# Side-chain recognition in a minibinder against an arthropod glucuronosyltransferase

A protein surface that mixes hydrocarbon, charged groups and exposed backbone poses a threefold chemical problem. A partner must fit the nonpolar patches, accommodate the charges and replace the hydrogen bonds that displaced water leaves behind. Here that surface belongs to an arthropod galactosylgalactosylxylosylprotein 3-beta-glucuronosyltransferase, and the partner is a 68-residue minibinder. All structures and binding effects described here are computed, not measured.

Target sequence: MQRLISRKIRLKSVFLHVPALQWIVVEDAPKKSQMVSNFLETSGLTHTHLHQATPQEWKLTDADPRWRKPRGVLQRNSGIRWLRRKFTGVVNPRGVVYFADDDNTYSLELFQEMRDTHKVSVWPVALVGGVLVERPLVGHKGQVSGWLAGWKPDRTFALDMAGFAVNLSLLLNKSDAEFSIKVPRGFQETRFLEQLVMREELEPKADLCTKVYVWHTRTEQPDLKDEERLKRVGKRTDEGIEV

Starting binder: MPDREETEALLREVDELIDRRPEQVGARAAEYAAEGTDRGRFAAFLILNEFLRRHGVKPALFVLPRRS

Here is the predicted structure of the unmutated complex.
Amino acid sequence: MQRLISRKIRLKSVFLHVPALQWIVVEDAPKKSQMVSNFLETSGLTHTHLHQATPQEWKLTDADPRWRKPRGVLQRNSGIRWLRRKFTGVVNPRGVVYFADDDNTYSLELFQEMRDTHKVSVWPVALVGGVLVERPLVGHKGQVSGWLAGWKPDRTFALDMAGFAVNLSLLLNKSDAEFSIKVPRGFQETRFLEQLVMREELEPKADLCTKVYVWHTRTEQPDLKDEERLKRVGKRTDEGIEV
Amino acid sequence: MPDREETEALLREVDELIDRRPEQVGARAAEYAAEGTDRGRFAAFLILNEFLRRHGVKPALFVLPRRS
Repeated sequence: MQRLISRKIRLKSVFLHVPALQWIVVEDAPKKSQMVSNFLETSGLTHTHLHQATPQEWKLTDADPRWRKPRGVLQRNSGIRWLRRKFTGVVNPRGVVYFADDDNTYSLELFQEMRDTHKVSVWPVALVGGVLVERPLVGHKGQVSGWLAGWKPDRTFALDMAGFAVNLSLLLNKSDAEFSIKVPRGFQETRFLEQLVMREELEPKADLCTKVYVWHTRTEQPDLKDEERLKRVGKRTDEGIEV
Repeated sequence: MPDREETEALLREVDELIDRRPEQVGARAAEYAAEGTDRGRFAAFLILNEFLRRHGVKPALFVLPRRS
């Protein structure tokens, strides 16, 4: 009895150290490419290299509208499942999870601010959703009260994948939380975050969401059709925002 | 802390590195990572992310330690 109790206590006291950066790269492929594997090994960053093919019937074709079949779902879920395996039996690991993509530009401020996440942090994201800035609306008490978005601002979480970070322990404790291939592209964030947090629990960053630390594109030609629509009714998404 | 201009200058340096000296990209990332600072880790990440993007590989996620 006493020896088994001591082992359980010692196991709970030995948290796996979360490295200064754990990068999880998931290829959409039937096997890992050697070029990527070699590159990651020479990089000096702590990393995990996974692969997860998207079945042919779920791949976006030239005939499909871009919104019909979400991308990256199975790959993100593969990374989440790896995290659950890595931290099996670890109590309250001190980490934060962020879902990166290749069509975003990030700032150092974003990296540093996400480390202060107790549940879910949220940021404005520039040049996404057809507007200049897609952002949480922050009320006078400093809480998220709604969304400024060009597309379906009445979604439960009308923000971009680049606009949030999740406490690792929260993600692990909500053991069923993952993305779903059956959910349309524009609702992936809502479906995922609804399993983790209520809007009132969101943590606005970037000085109460008045600054931009992440941009959806590195190009100079964003799609602004929804910004132009909003402008015709007297609205600007970048009003009062430092970009 | 780098401001927006410094971040954009770093991104231009990364783009030039990948275009002009692609055989040195991994070693350059390792130099930044070896600084042991948030700035160095961020620079290494930018180099790696851009290299992978050009090769059609999309990173899925990363994990950082919580500050508190």

The starting binder lays its third helix against target Trp23, Phe39, Tyr106 and Phe111, and follows it with a strand that hydrogen-bonds to the target's backbone. Each design mutates the current lead, the best binder so far.

## Asp15Phe and Arg66Met

Put simply, Asp15Phe with Arg66Met is predicted to leave the binder sticking about as before. Binder position 15 makes no lasting contact either way. Met66 removes a like-charge pairing with target Arg94, but the backbone hydrogen bond to that residue also goes, so the effects may cancel. The starting binder remains the lead.

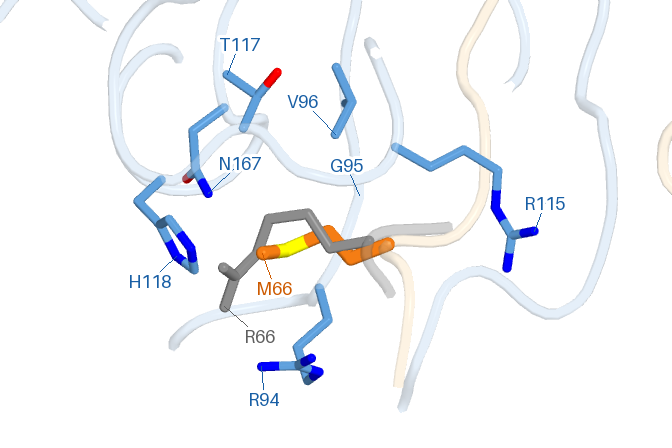
Arg66Met beside target Arg94 and Gly95, with the old side chain gray, the new one orange and target residues blue. Each close-up shows one of several predicted models, with close polar atoms joined by dashes; a bond that most other predictions lack is treated as absent in the text.

## Met1Gln and Arg4Val

For the Met1Gln and Arg4Val variant, predicted affinity stays level with the current lead. Gln1 gains a backbone hydrogen bond to target Glu242, while Val4 gives up arginine's contact with target Trp215. The trade appears even, and neither mutation is kept.

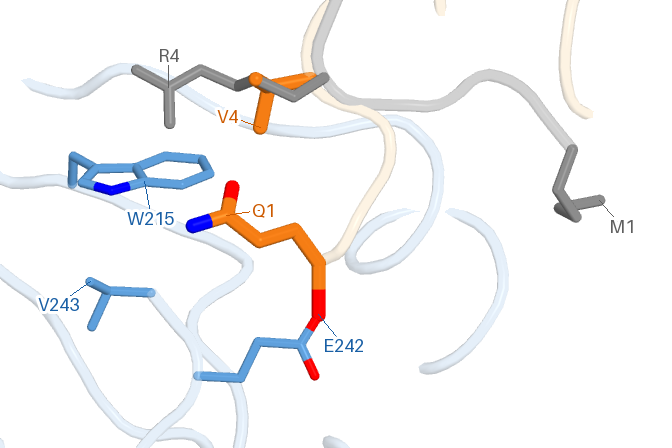
Met1Gln and Arg4Val near target Trp215 and Glu242.

## Asp38Arg and Leu61Ile

There is reason to expect that Asp38Arg with Leu61Ile makes binding much weaker. In the lead, Asp38 forms a salt bridge with target Arg115, and Leu61 nestles against target Ile24, Gly79 and Phe99. Charge reversal and altered branching could each hurt, but the variant cannot be placed reliably, so its contacts are unknown. Both are dropped.

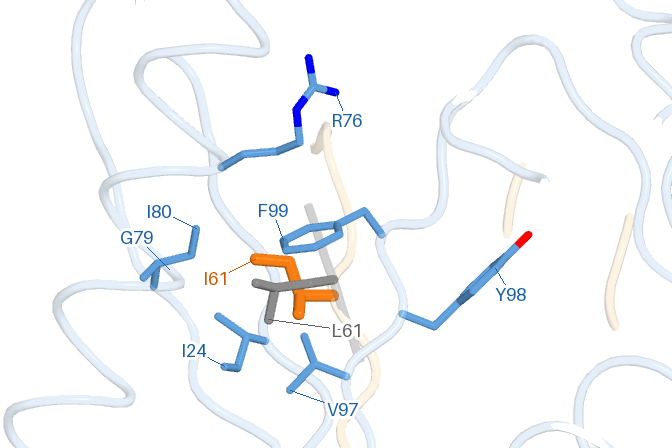
Leu61Ile with target Ile24, Gly79 and Phe99.

## Pro2Thr and His55Glu

Pro2Thr with His55Glu is predicted to make the binder stick more tightly. Position 2 stays free of lasting contacts, and Glu55, in the third helix, rests against target Met35 as histidine does. The contacts do not explain the gain. This design becomes the current lead.

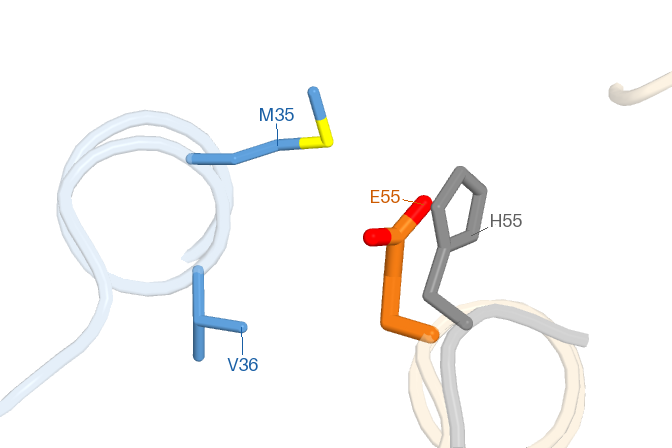
His55Glu beside target Met35 and Val36.

## Arg39His and Phe51Val

With Arg39His and Phe51Val, modelled affinity falls relative to the current lead. Binder position 39 only grazes target Leu108 in either form. Val51 still meets target Phe39, but probably covers that ring less well than phenylalanine does. The lead is unchanged.

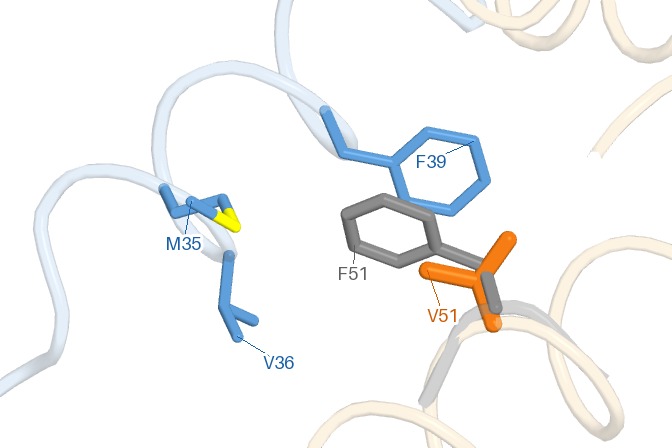
Phe51Val near target Met35, Val36 and Phe39.

## Glu55Phe and Val57Tyr

Glu55Phe with Val57Tyr can be expected to weaken binding. Phe55 keeps the contact with target Met35, while loop residue 57 leaves target Glu27 for Arg71. Aromatic bulk may fit poorly where the helix runs into the loop, though either mutation could be responsible. Neither is retained.

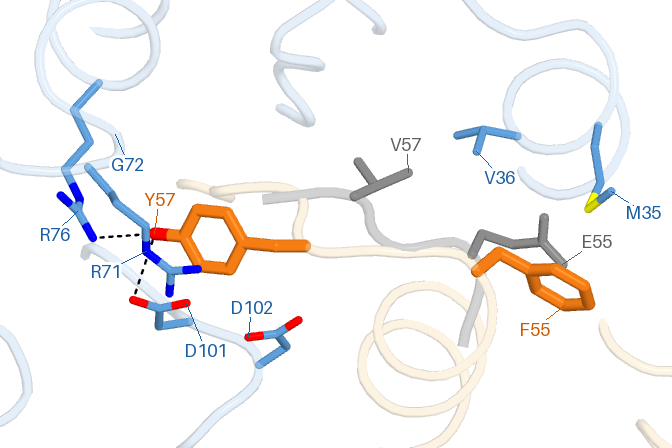
Glu55Phe and Val57Tyr near target Met35 and Arg71.

## Asp3Pro and Ser68Gln

Put simply, Asp3Pro with Ser68Gln makes the modelled binder hold on more tightly. In the first helix, Pro3 keeps contact with target Glu109, sheds the negative charge beside it and reaches target Tyr213. Terminal Gln68 merely brushes target Arg94. Reduced repulsion and added packing are plausible causes, although binder Glu6 now approaches the same glutamate. Both mutations enter the current lead.

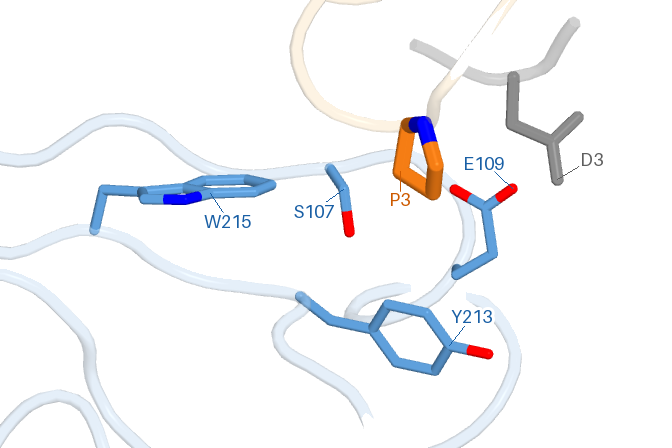
Asp3Pro beside target Glu109 and Tyr213.

## Phe42Val and Leu64Tyr

For the Phe42Val and Leu64Tyr variant, predicted affinity falls steeply. Phe42, in the third helix, spans target Tyr106, Ser107, Leu108 and Phe111, whereas valine reaches only Leu108 and Phe111. On the strand, Tyr64 keeps leucine's neighbors but may crowd them. The pair is discarded.

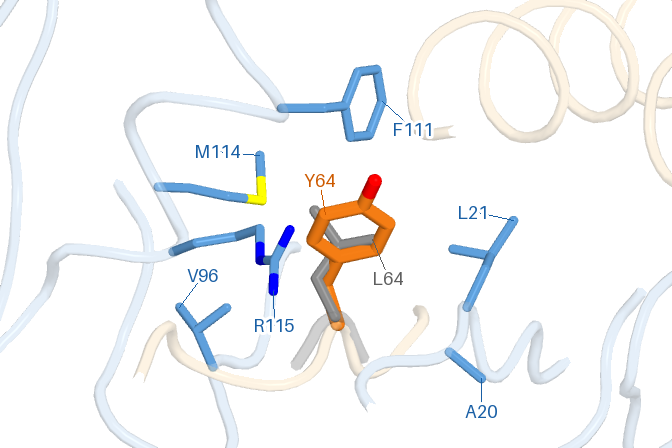
Leu64Tyr among target Leu21, Phe111, Met114 and Arg115.

## Asn49Gly and Val57Arg

There is reason to expect much weaker binding from Asn49Gly with Val57Arg. Arg57 gains a salt bridge to target Glu27, while Gly49 loses asparagine's glancing contacts with target Asp101, Asp102 and Tyr106. Glycine may loosen the third helix, and the new ion pair may not repay the cost of shedding water. The lead stands.

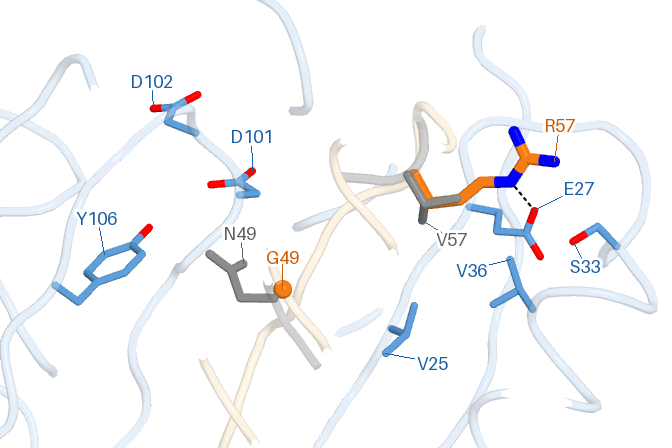
Asn49Gly and Val57Arg near target Glu27, Asp102 and Tyr106.

## Asp38Met and Ala60Leu

Asp38Met with Ala60Leu leaves the predicted grip about as it was. Met38 exchanges the salt bridge to target Arg115 for packing against Arg115 and Phe111. Leu60 reaches target Trp23, Val25 and Ala100, bonding to the backbone of the last. These gains may offset the lost ion pair. Neither mutation is carried forward.

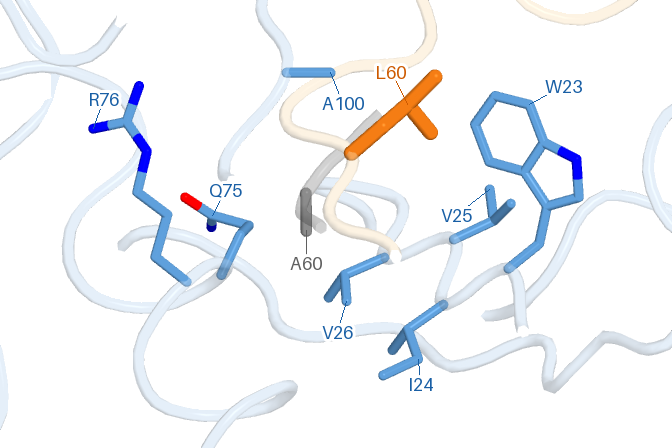
Ala60Leu among target Trp23, Val25 and Ala100.

## Pro3Thr and Phe42Thr

With Pro3Thr and Phe42Thr, computed affinity drops far below that of the current lead. Thr3 preserves proline's contacts, but Thr42 loses target Tyr106 and Ser107, just as valine does. That parallel suggests the missing ring is the larger cost. Both are set aside.

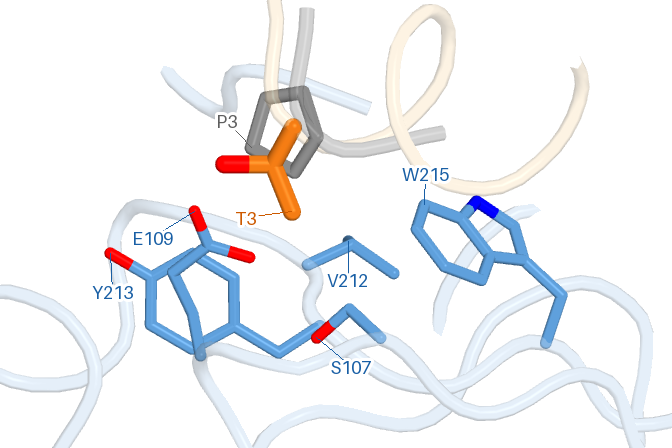
Pro3Thr beside target Glu109 and Tyr213.

## Phe42Ser and Glu50Trp

Phe42Ser with Glu50Trp is expected to make binding far weaker. Of phenylalanine's partners, Ser42 retains only target Phe111. Trp50 forfeits the salt bridge to target Arg218 and finds no stable replacement. The binder shifts on the target, perhaps because both attachments of its helix loosen together. The lead is unchanged.

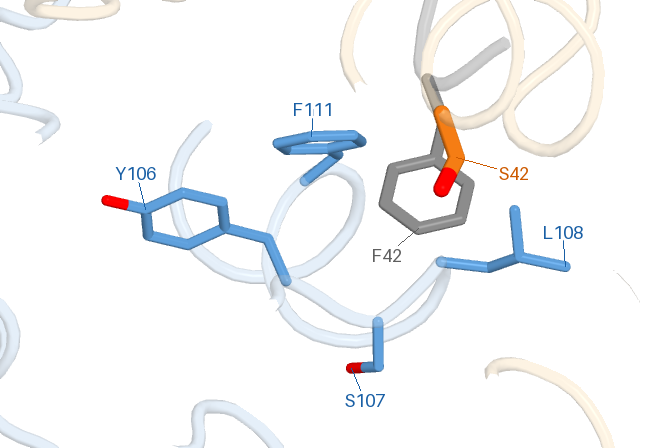
Phe42Ser with target Tyr106, Ser107, Leu108 and Phe111.

## Leu48Val and Leu64Met

Put simply, Leu48Val with Leu64Met is predicted to make the binder stick more tightly. Val48 still touches target Trp23 and Phe39, and Met64 still lies among target Leu21, Phe111, Met114 and Arg115. Nearby, target Trp23 trades contact with binder Phe45 and Phe62 for binder Ala44. A smaller helix residue and a flexible strand residue may let the surfaces settle together, though their contributions cannot be separated. This becomes the current lead.

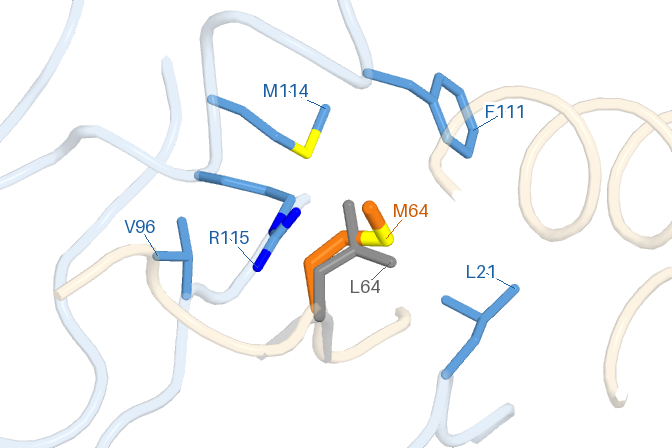
Leu64Met among target Leu21, Phe111 and Met114.

## Met64Phe and Arg66Phe

For the Met64Phe and Arg66Phe variant, predicted affinity falls sharply. Phe64 keeps methionine's neighbors and also presses on target Val96, while Phe66 loses the backbone hydrogen bond to target Arg94. The earlier Met66 design loses that bond with little net effect, so a poorly fitting ring at 64 is a reasonable suspect. Neither is kept.

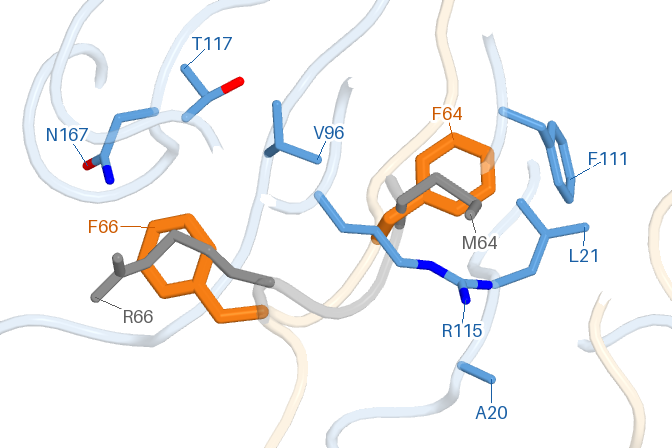
Met64Phe and Arg66Phe near target Val96, Phe111 and Asn167.

## Met64Glu and Gln68Met

There is reason to expect that Met64Glu with Gln68Met greatly weakens binding. Met68 settles against target Arg94. Glu64 retains the backbone bond to target Val96 but loses target Leu21, and its carboxylate probably pays heavily for leaving water to sit by target Phe111 and Met114. The lead stands.

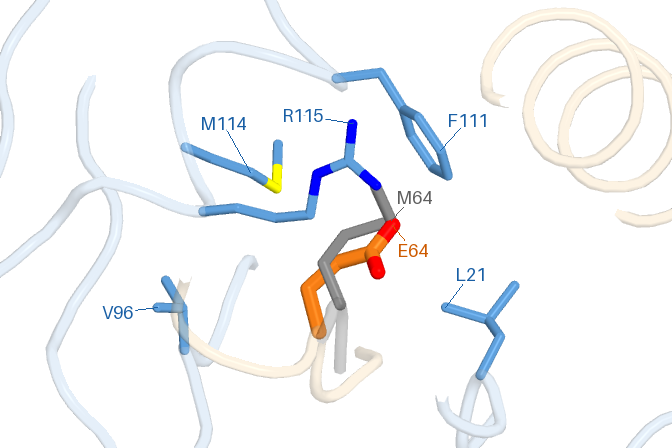
Met64Glu among target Leu21, Phe111, Met114 and Arg115.

## Phe42Asp and Val57Glu

Phe42Asp with Val57Glu makes the modelled binder stick far less tightly. Asp42 gains a salt bridge to target Arg115 but abandons target Tyr106, Ser107 and Leu108. Glu57 brings a like charge up to target Glu27, and the binder shifts position. Lost packing and repulsion may both contribute, and the pair is dropped.

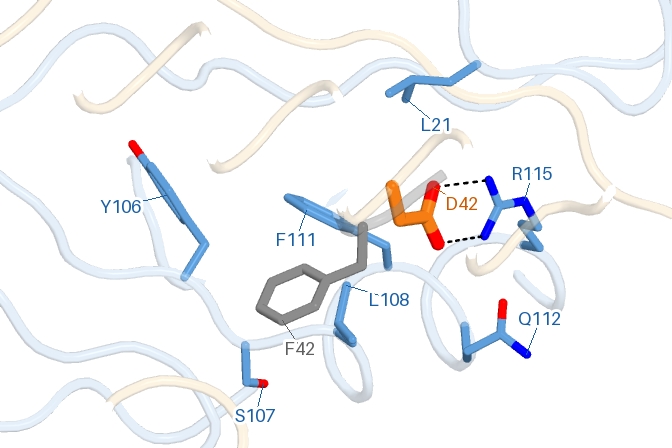
Phe42Asp near target Tyr106, Phe111 and Arg115.

## Val48Arg and Gln68Ser

With Val48Arg and Gln68Ser, predicted affinity falls relative to the current lead. Arg48 hydrogen-bonds to the backbone of target Ser43, and Ser68 to target Asp116. These bonds may not compensate for placing a charge among target Trp23, Phe39 and Leu45, or for binder Thr7 losing target Thr105 and Tyr106. Neither mutation is retained.

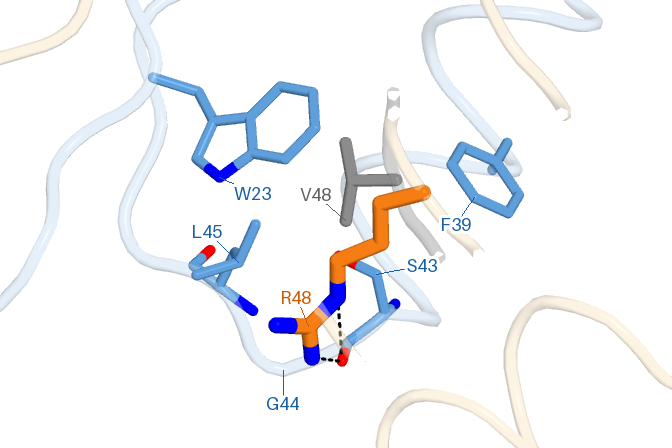
Val48Arg among target Trp23, Phe39, Ser43 and Leu45.

## The resulting binder

The best design overall carries Pro2Thr, Asp3Pro, Leu48Val, His55Glu, Leu64Met and Ser68Gln. Its predicted binding is far better than that of the starting binder, and its interface is modelled with confidence.

Final binder: MTPREETEALLREVDELIDRRPEQVGARAAEYAAEGTDRGRFAAFLIVNEFLRREGVKPALFVMPRRQ

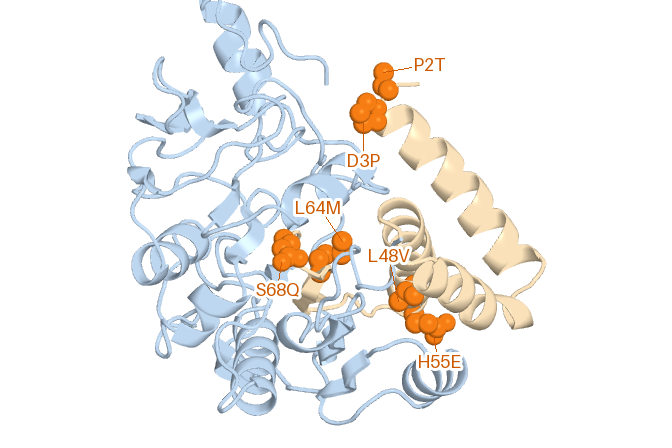
The final complex, with the target pale blue, the binder pale orange and side chains that differ from the start as orange spheres.

## What this target wants from a binder

The predictions favor a hydrophobic helix face followed by a backbone-paired strand. On the helix, binder Phe42 and Phe45 cover target Tyr106 and Phe111, Phe51 meets target Phe39, and a compact nonpolar residue at 48 sits by target Trp23. Binder residues 60 to 64 pair with the backbone of target Gln22, Ile24, Val96 and Tyr98, with Leu61, Phe62 and a flexible, nonaromatic hydrophobe at 64 supplying packing. Binder Asp38 and Glu50 complement target Arg115 and Arg218, although the former bridge appears replaceable, and an uncharged Pro3 suits the surface by target Glu109.

The predictions disfavor small or polar residues at binder position 42, rings or a carboxylate at 64, arginine at 48, and bulky or charged replacements for Val57. Each preference is inferred from paired mutations, with the most consistent evidence at 42 and 64. Throughout, the models favor preserving a close nonpolar fit over adding a salt bridge or hydrogen bond at its expense.